Scientist: The target is the N-terminal domain of Clostridium acetobutylicum Lon protease: LPLIPLRGLIVFPYMVVHFDVGRDKSIEALEKAMMNDQQIFLSTQKDAKIEEPNEDDINSVGTICSIKQILRLPGDAVRVLVEGISRGKIDKYLKQEPFIEAEITEFKDEDNYEEYEIKALMRIITKEFGKYVKLSGAVTKDAVDFLKDIKEPGKFADIVSSYLIIKQEQKQSVLNSIDEKERLENVLTVIKDEL

The starting design is a 66-residue minibinder: SERLSPEELAAVRRMVLRAFERQRRLIAEDVSGDYASAFAIAAPTEAERRAMIELMSRLMEEEANQ

This is the structural model for those sequences.
């Protein structure tokens, strides 16, 4: 898949995201992705200050996304709207020019995880997230309402994580957690640290 | 596959508009490159995400024309 390294933004599955793209490699990757059924791989740079990241500067876990809209901006910039679909891990880089391309392994959550411990974690996280929303003021109570109907543990973790205003490293750690129970435990730890 | 209720659609609209306004303020202060105007929101169902995509697309077009 074409790959764009992101600076300071972590994309989770179920997110709708727009951002501007100014680097030539990123624009070339978008153009290639439009020819490949509008699929692109987004992974965050380990250090946002790096202008030309190499393979070691890019997190191996990112999100397979669908491009929903592209707008040409004045100058050479492009504004893009994407939807996060699923986790992916970089297996192998195929090329660096004219755009980054990589082989990606997709990881989908298991939806039949009905352990009592998982359900208990989700209830606890819901309570702690409610406290977070009250203290933060940055997130509407509507976000808490979205959580009430989610039965899937991985989706629940991803939705909560997308709303937290936390460090890039903390969001990336949650994204790296392919195991749904580990992901929920990570989310709970992060929320408690913010409270 | 599911259609949104009027209440669900109103909630989606509130969340998108608040996130968009918040990001406009942050972007005005940001000097970074590729994510200078980043804006993100998440929702659990396809119907909710589709509604978000439609609204975000309109807001993006309106901002580009200013």
């Amino acid at each position: 898949l074409p790959l764009i390294p992101l600076r300071g933004l972590i994309v989770f599955p179920y997110m709708v995201v727009h951002f501007d793209v100014g680097r030539d490699k990123s624009i070339e990757a978008l153009e290639k992705a439009m020819m490949n059924d509008q699929q692109i791989f987004l992974s965050t740079q380990k250090d946002a200050k790096i202008e030309e990241p190499n393979e070691d500067d890019i997190n191996s876990v990112g999100t397979i996304c669908s491009i929903k809209q592209i707008l040409r901006l004045p100058g050479d910039a492009v504004r893009v709207l994407v939807e996060g679909i699923s986790r992916g891990k970089i297996d192998k880089y195929l090329k660096q020019e004219p755009f980054i391309e990589a082989e990606i392994t997709e990881f989908k959550d298991e939806d039949n995880y009905e352990e009592y411990e998982i359900k208990a974690l989700m209830r606890i996280i819901t309570k702690e997230f409610g406290k977070y929303v009250k203290l933060s003021g940055a997130v509407t109570k509507d976000a808490v309402d979205f959580l009430k109907d989610i039965k899937e543990p991985g989706k629940f973790a991803d939705i909560v994580s997308s709303y937290l205003i936390i460090k890039q490293e903390q969001k990336q750690s949650v994204l790296n957690s392919i195991d749904e129970k580990e992901r929920l435990e990570n989310v709970l730890t992060v929320i408690k640290d913010e409270l | 596959s599911e259609r949104l209720s009027p209440e669900e659609l109103a909630a989606v609209r509130r969340m998108v508009l608040r996130a968009f306004e918040r990001q406009r303020r942050l972007i005005a202060e940001d000097v970074s490159g590729d994510y200078a105007s980043a804006f993100a929101i998440a929702a659990p169902t396809e119907a909710e995400r589709r509604a978000m995509i439609e609204l975000m697309s309109r807001l993006m077009e309106e901002e580009a024309n200013q």

Where do they meet?

Colleague: The binder's strand pairs with the target strand around V16. Its first helix lies against target D142, F146 and Y163, while its second covers target V16, H18 and L81, bordered by Q69, R79 and E83. All structures and outcomes here are computed predictions, not measurements.

Scientist: In the first trial, is the binder variant Y35A/F39T/M60E expected to enhance or reduce affinity?

Colleague: It is expected to do neither, so the start remains the incumbent. A35 leaves target R7 and G8 for L9 and F19, and A35 and T39 form backbone hydrogen bonds with target D20 and H18. E60 gives up methionine's contacts with target L71 and L81 and takes over binder E63's salt bridge to target R79. Gains and losses may cancel.

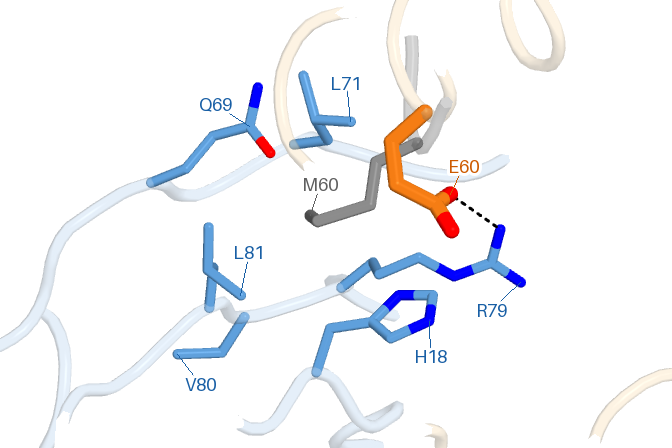
M60E near target H18, L71, R79 and L81, with the old side chain gray, the new one orange and target residues blue. Only one of the repeated predictions is pictured each time, with dashes for its possible hydrogen bonds; some don't hold up in repeat predictions, and the text doesn't count them.

Scientist: Does R22E make the binder stick better?

Colleague: No, predicted binding stays roughly level, and the incumbent stands. In the first helix, R22 only grazes target A138 and I165, and glutamate finds no lasting partner, so the charge probably matters little.

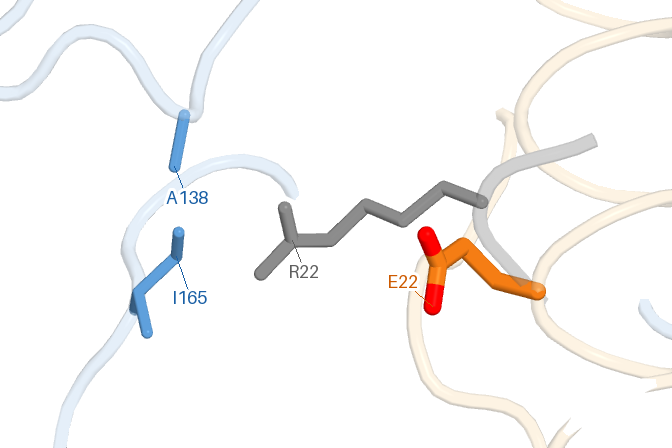
R22E beside target A138 and I165.

Scientist: Would you label A40Y/R49W beneficial, detrimental or neutral?

Colleague: Detrimental in the prediction, so it is dropped. The variant cannot be placed reliably, leaving its contacts unknown. In the incumbent, strand residue A40 nestles against target M15 and V17, and second-helix R49 forms a salt bridge with target E83. Tyrosine may crowd the strand, and tryptophan cannot supply the charge, but their effects are not separated.

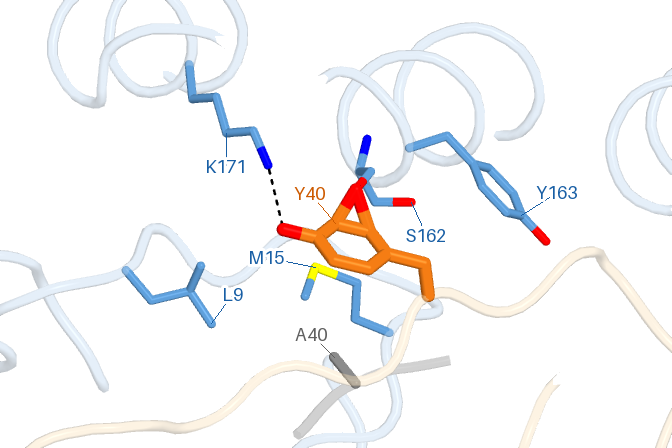
A40Y near target M15, S162 and Y163, with the old binder laid onto the new pose.

Scientist: Would V31G/P44G bind less well than the incumbent?

Colleague: No, it is predicted to bind about as well, and it is not kept. Loop position 31 has no stable target contact either way. G44, also in a loop, loses proline's contacts with target F146 and I150 but retains the backbone hydrogen bond to target K155, suggesting the ring is dispensable.

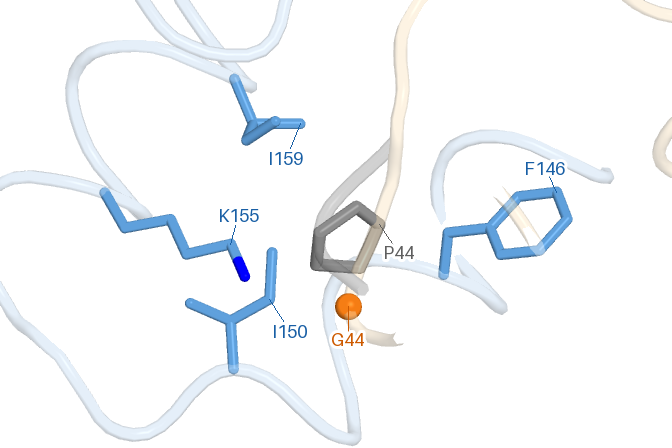
P44G with target F146, I150, K155 and I159.

Scientist: Summarise what I41V does to binding.

Colleague: Predicted binding is enhanced, and this becomes the incumbent. Both residues make the same backbone hydrogen bond with target V16. Elsewhere, binder A42 gains contact with target Y163, and binder R18 bonds to the backbone of target G137. Valine keeps the branching that suits a strand, and its smaller size may let the neighbors settle closer.

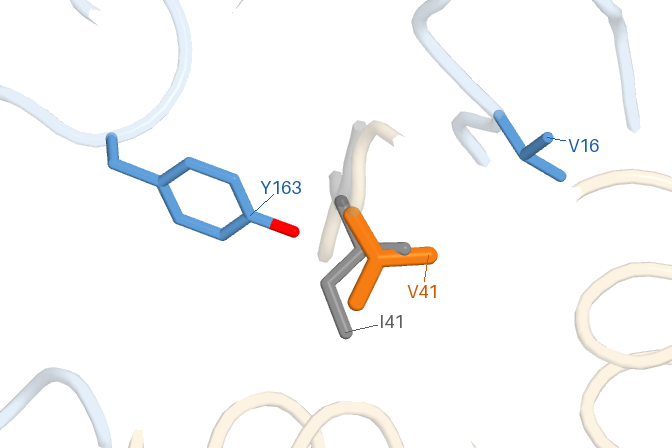
I41V beside target V16 and Y163.

Scientist: Is D34P/A43G/I53V expected to raise or lower affinity?

Colleague: It is expected to lower it, so the incumbent stays. In the loops, P34 gains a backbone bond to target D20, and G43 keeps its bond to target Y14 but loses contact with F146. In the second helix, V53 still touches target V16 and K68 but no longer reaches L81. Thinner hydrophobic packing may be responsible, though no mutation is isolated.

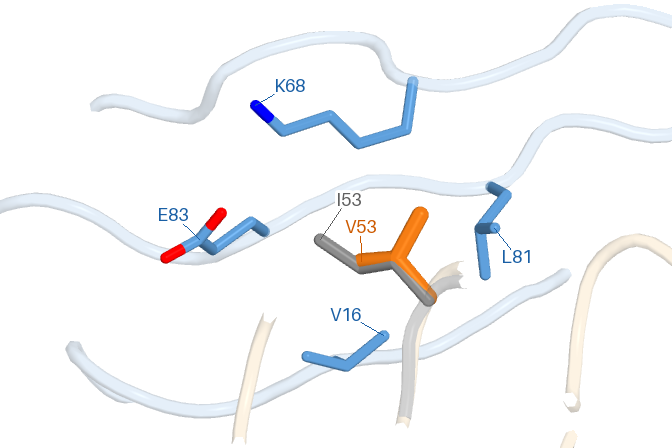
I53V among target V16, K68, L81 and E83.

Scientist: Does A11K/A42D/A43W help the binder hold on?

Colleague: No, predicted binding is far worse, and it is discarded. No dependable bound arrangement emerges. In the incumbent, A11 touches target D142, A42 meets target M15 and Y163, and A43 meets target F146. Burying a charge at 42 or forcing a large ring into 43 could plausibly disrupt that fit.

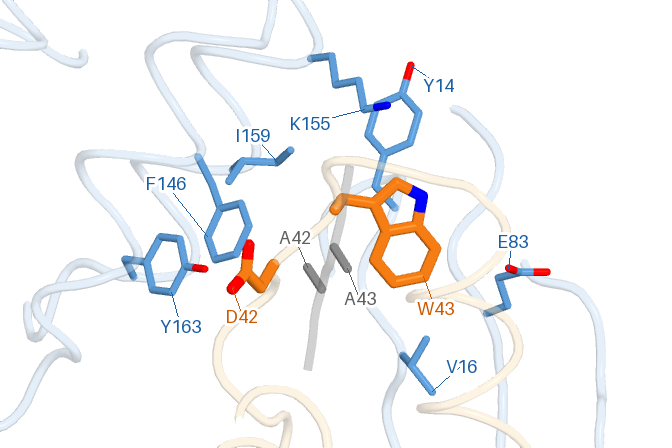
A42D and A43W near target Y14, F146 and Y163, with the old binder laid onto the new pose.

Scientist: Choose a label for D34Q/F39V: beneficial, detrimental or neutral.

Colleague: Beneficial, as modelled, and both mutations carry forward. In the incumbent, D34 only brushes target R7, and Q34 has no persistent partner. V39 keeps the backbone bond and packing that F39 now has with target H18, while binder I53 regains contact with target E83. Valine's preference for strands may help, but the contacts explain little.

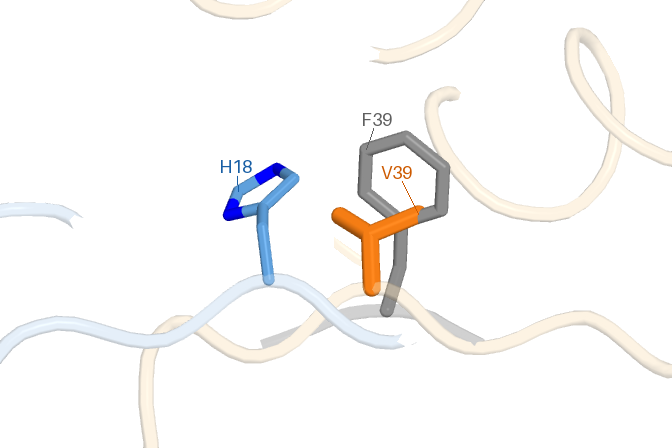
F39V beside target H18.

Scientist: Would V39L/R49K bind less well than that incumbent?

Colleague: Yes, far less well by prediction, so it is rejected. L39 loses the backbone bond to target H18 and lies by target A138 and I165 instead, while binder A40 and A42 lose contacts with the target strand. K49 keeps the salt bridge to target E83 but loses arginine's contacts with target Y14 and V16. The binder's strand appears displaced, and either mutation could contribute.

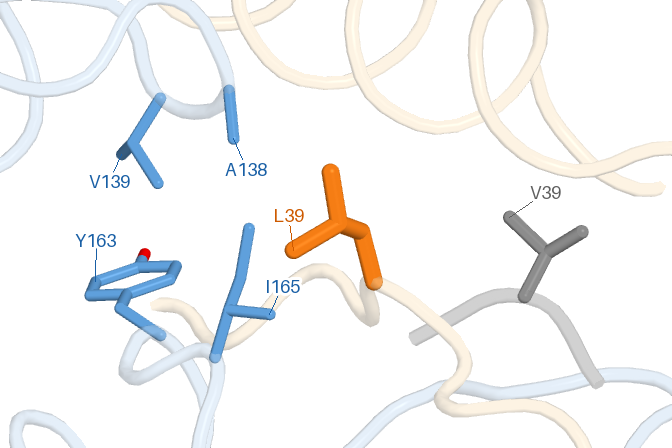
V39L near target A138 and I165, with the old binder laid onto the new pose.

Scientist: What is the consequence of E61V?

Colleague: Reduced predicted binding, so E61 stays. Both side chains reach target L71 from the second helix, but valine cannot make glutamate's hydrogen bond to target Q69. That polar link seems worth keeping.

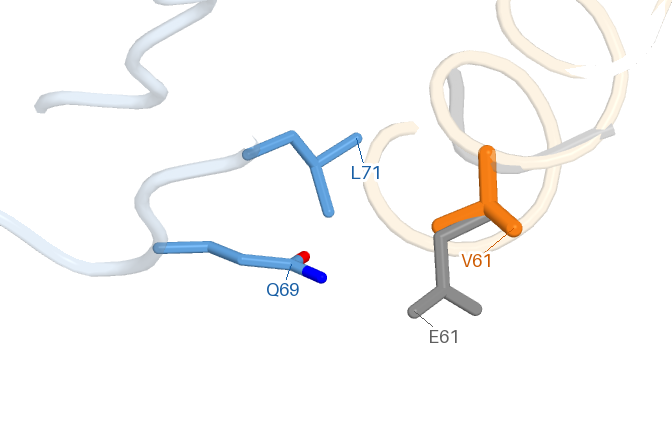
E61V with target Q69 and L71.

Scientist: Should we expect I53N/S57N to enhance or reduce affinity?

Colleague: Expect a large reduction, leaving the incumbent in place. N57 preserves serine's hydrogen bond to target Q69, although binder E61 loses its own. N53 stays by target V16 and trades target K68 and E83 for L81. A polar amide on that hydrophobic patch is probably costly, but this trial cannot separate the two mutations.

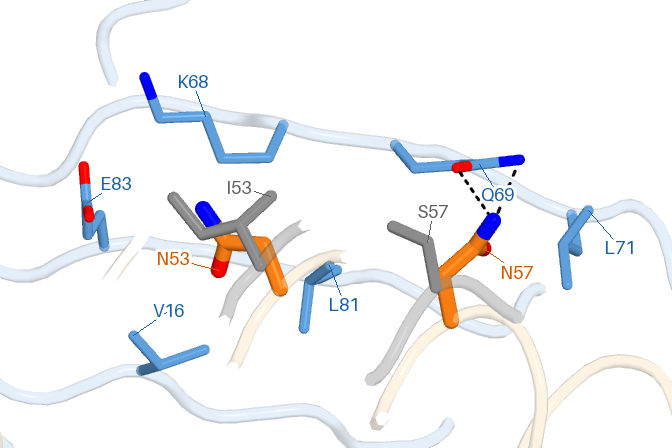
I53N and S57N among target V16, K68, Q69 and L81.

Scientist: Does P44G alone make the binder stick better?

Colleague: No, modelled binding stays about where it was, and P44 remains. Glycine loses contacts with target F146, I150 and I159 while keeping the backbone bond to K155. As with V31G/P44G, binder A11 and V12 pick up target F146, which may compensate.

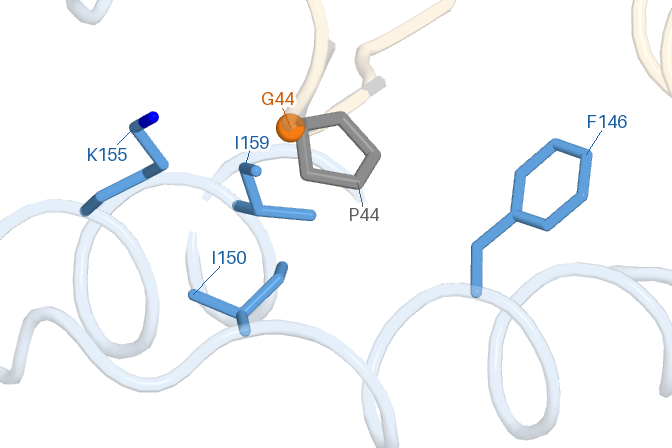
P44G beside target F146, I150, K155 and I159.

Scientist: Is D30G/A43G/E48L beneficial, detrimental or neutral?

Colleague: Strongly beneficial in the prediction, making it the incumbent. Loop position 30 has no lasting target contact before or after. G43 keeps its backbone bond to target Y14 but leaves F146. In the second helix, L48 replaces a charged side chain against target F146 with a hydrophobic one, plausibly a better match for the ring. Binder Q34 also gains contacts with target L6 and R7. No mutation earns sole credit, and A43G also appears in an earlier losing combination.

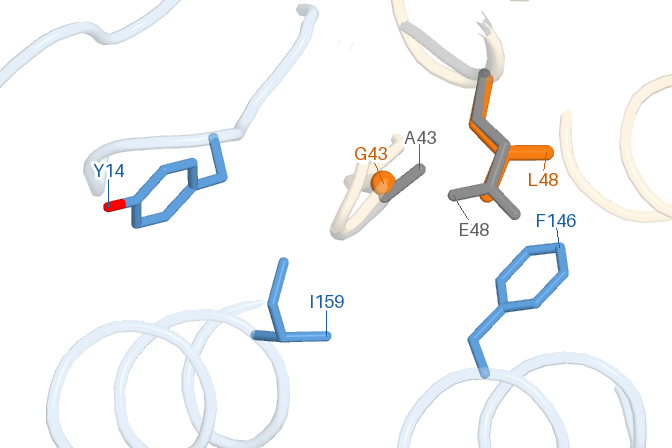
A43G and E48L with target Y14, F146 and I159.

Scientist: Would A11R/R18S bind less well than the incumbent?

Colleague: No, about as well in the model, so it is not adopted. R11 adds salt bridges to target D142 and D145. Further along the first helix, S18 loses arginine's bond to the backbone of target G137 and its contacts with target A138 and T140. The changes may offset each other.

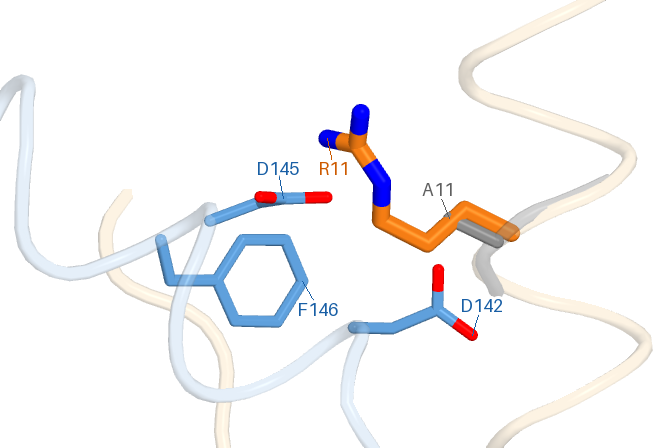
A11R near target D142, D145 and F146.

Scientist: Which design ranks highest overall?

Colleague: The one carrying D30G/D34Q/F39V/I41V/A43G/E48L, predicted to bind far better than the start, with a confidently modelled interface: SERLSPEELAAVRRMVLRAFERQRRLIAEGVSGQYASAVAVAGPTEALRRAMIELMSRLMEEEANQ

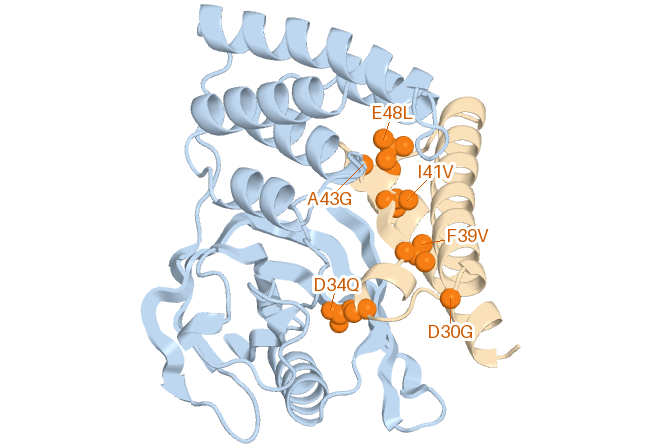
The whole final complex, with the target pale blue, the binder pale orange and side chains that differ from the start as orange spheres.

Scientist: What does this target want from a binder?

Colleague: The predictions favor backbone pairing from binder positions 39, 41 and 43 to target H18, V16 and Y14, with valines at 39 and 41 and small residues at 40, 42 and 43. Hydrophobic side chains flank that strand: binder M15 and L48 against target F146, and binder I53, M56 and M60 across target V16, L71 and L81. Polar links border these patches, joining binder R14 to target D142, binder R49 to target E83, and binder S57 and E61 to target Q69.

Binder positions 22 and 44 appear tolerant. The predictions argue against replacing E61 with a nonpolar residue. With less certainty, because the mutations come in groups, they also discourage bulk or charge at the small positions, leucine at 39, replacing R49, and a shorter or polar residue at 53.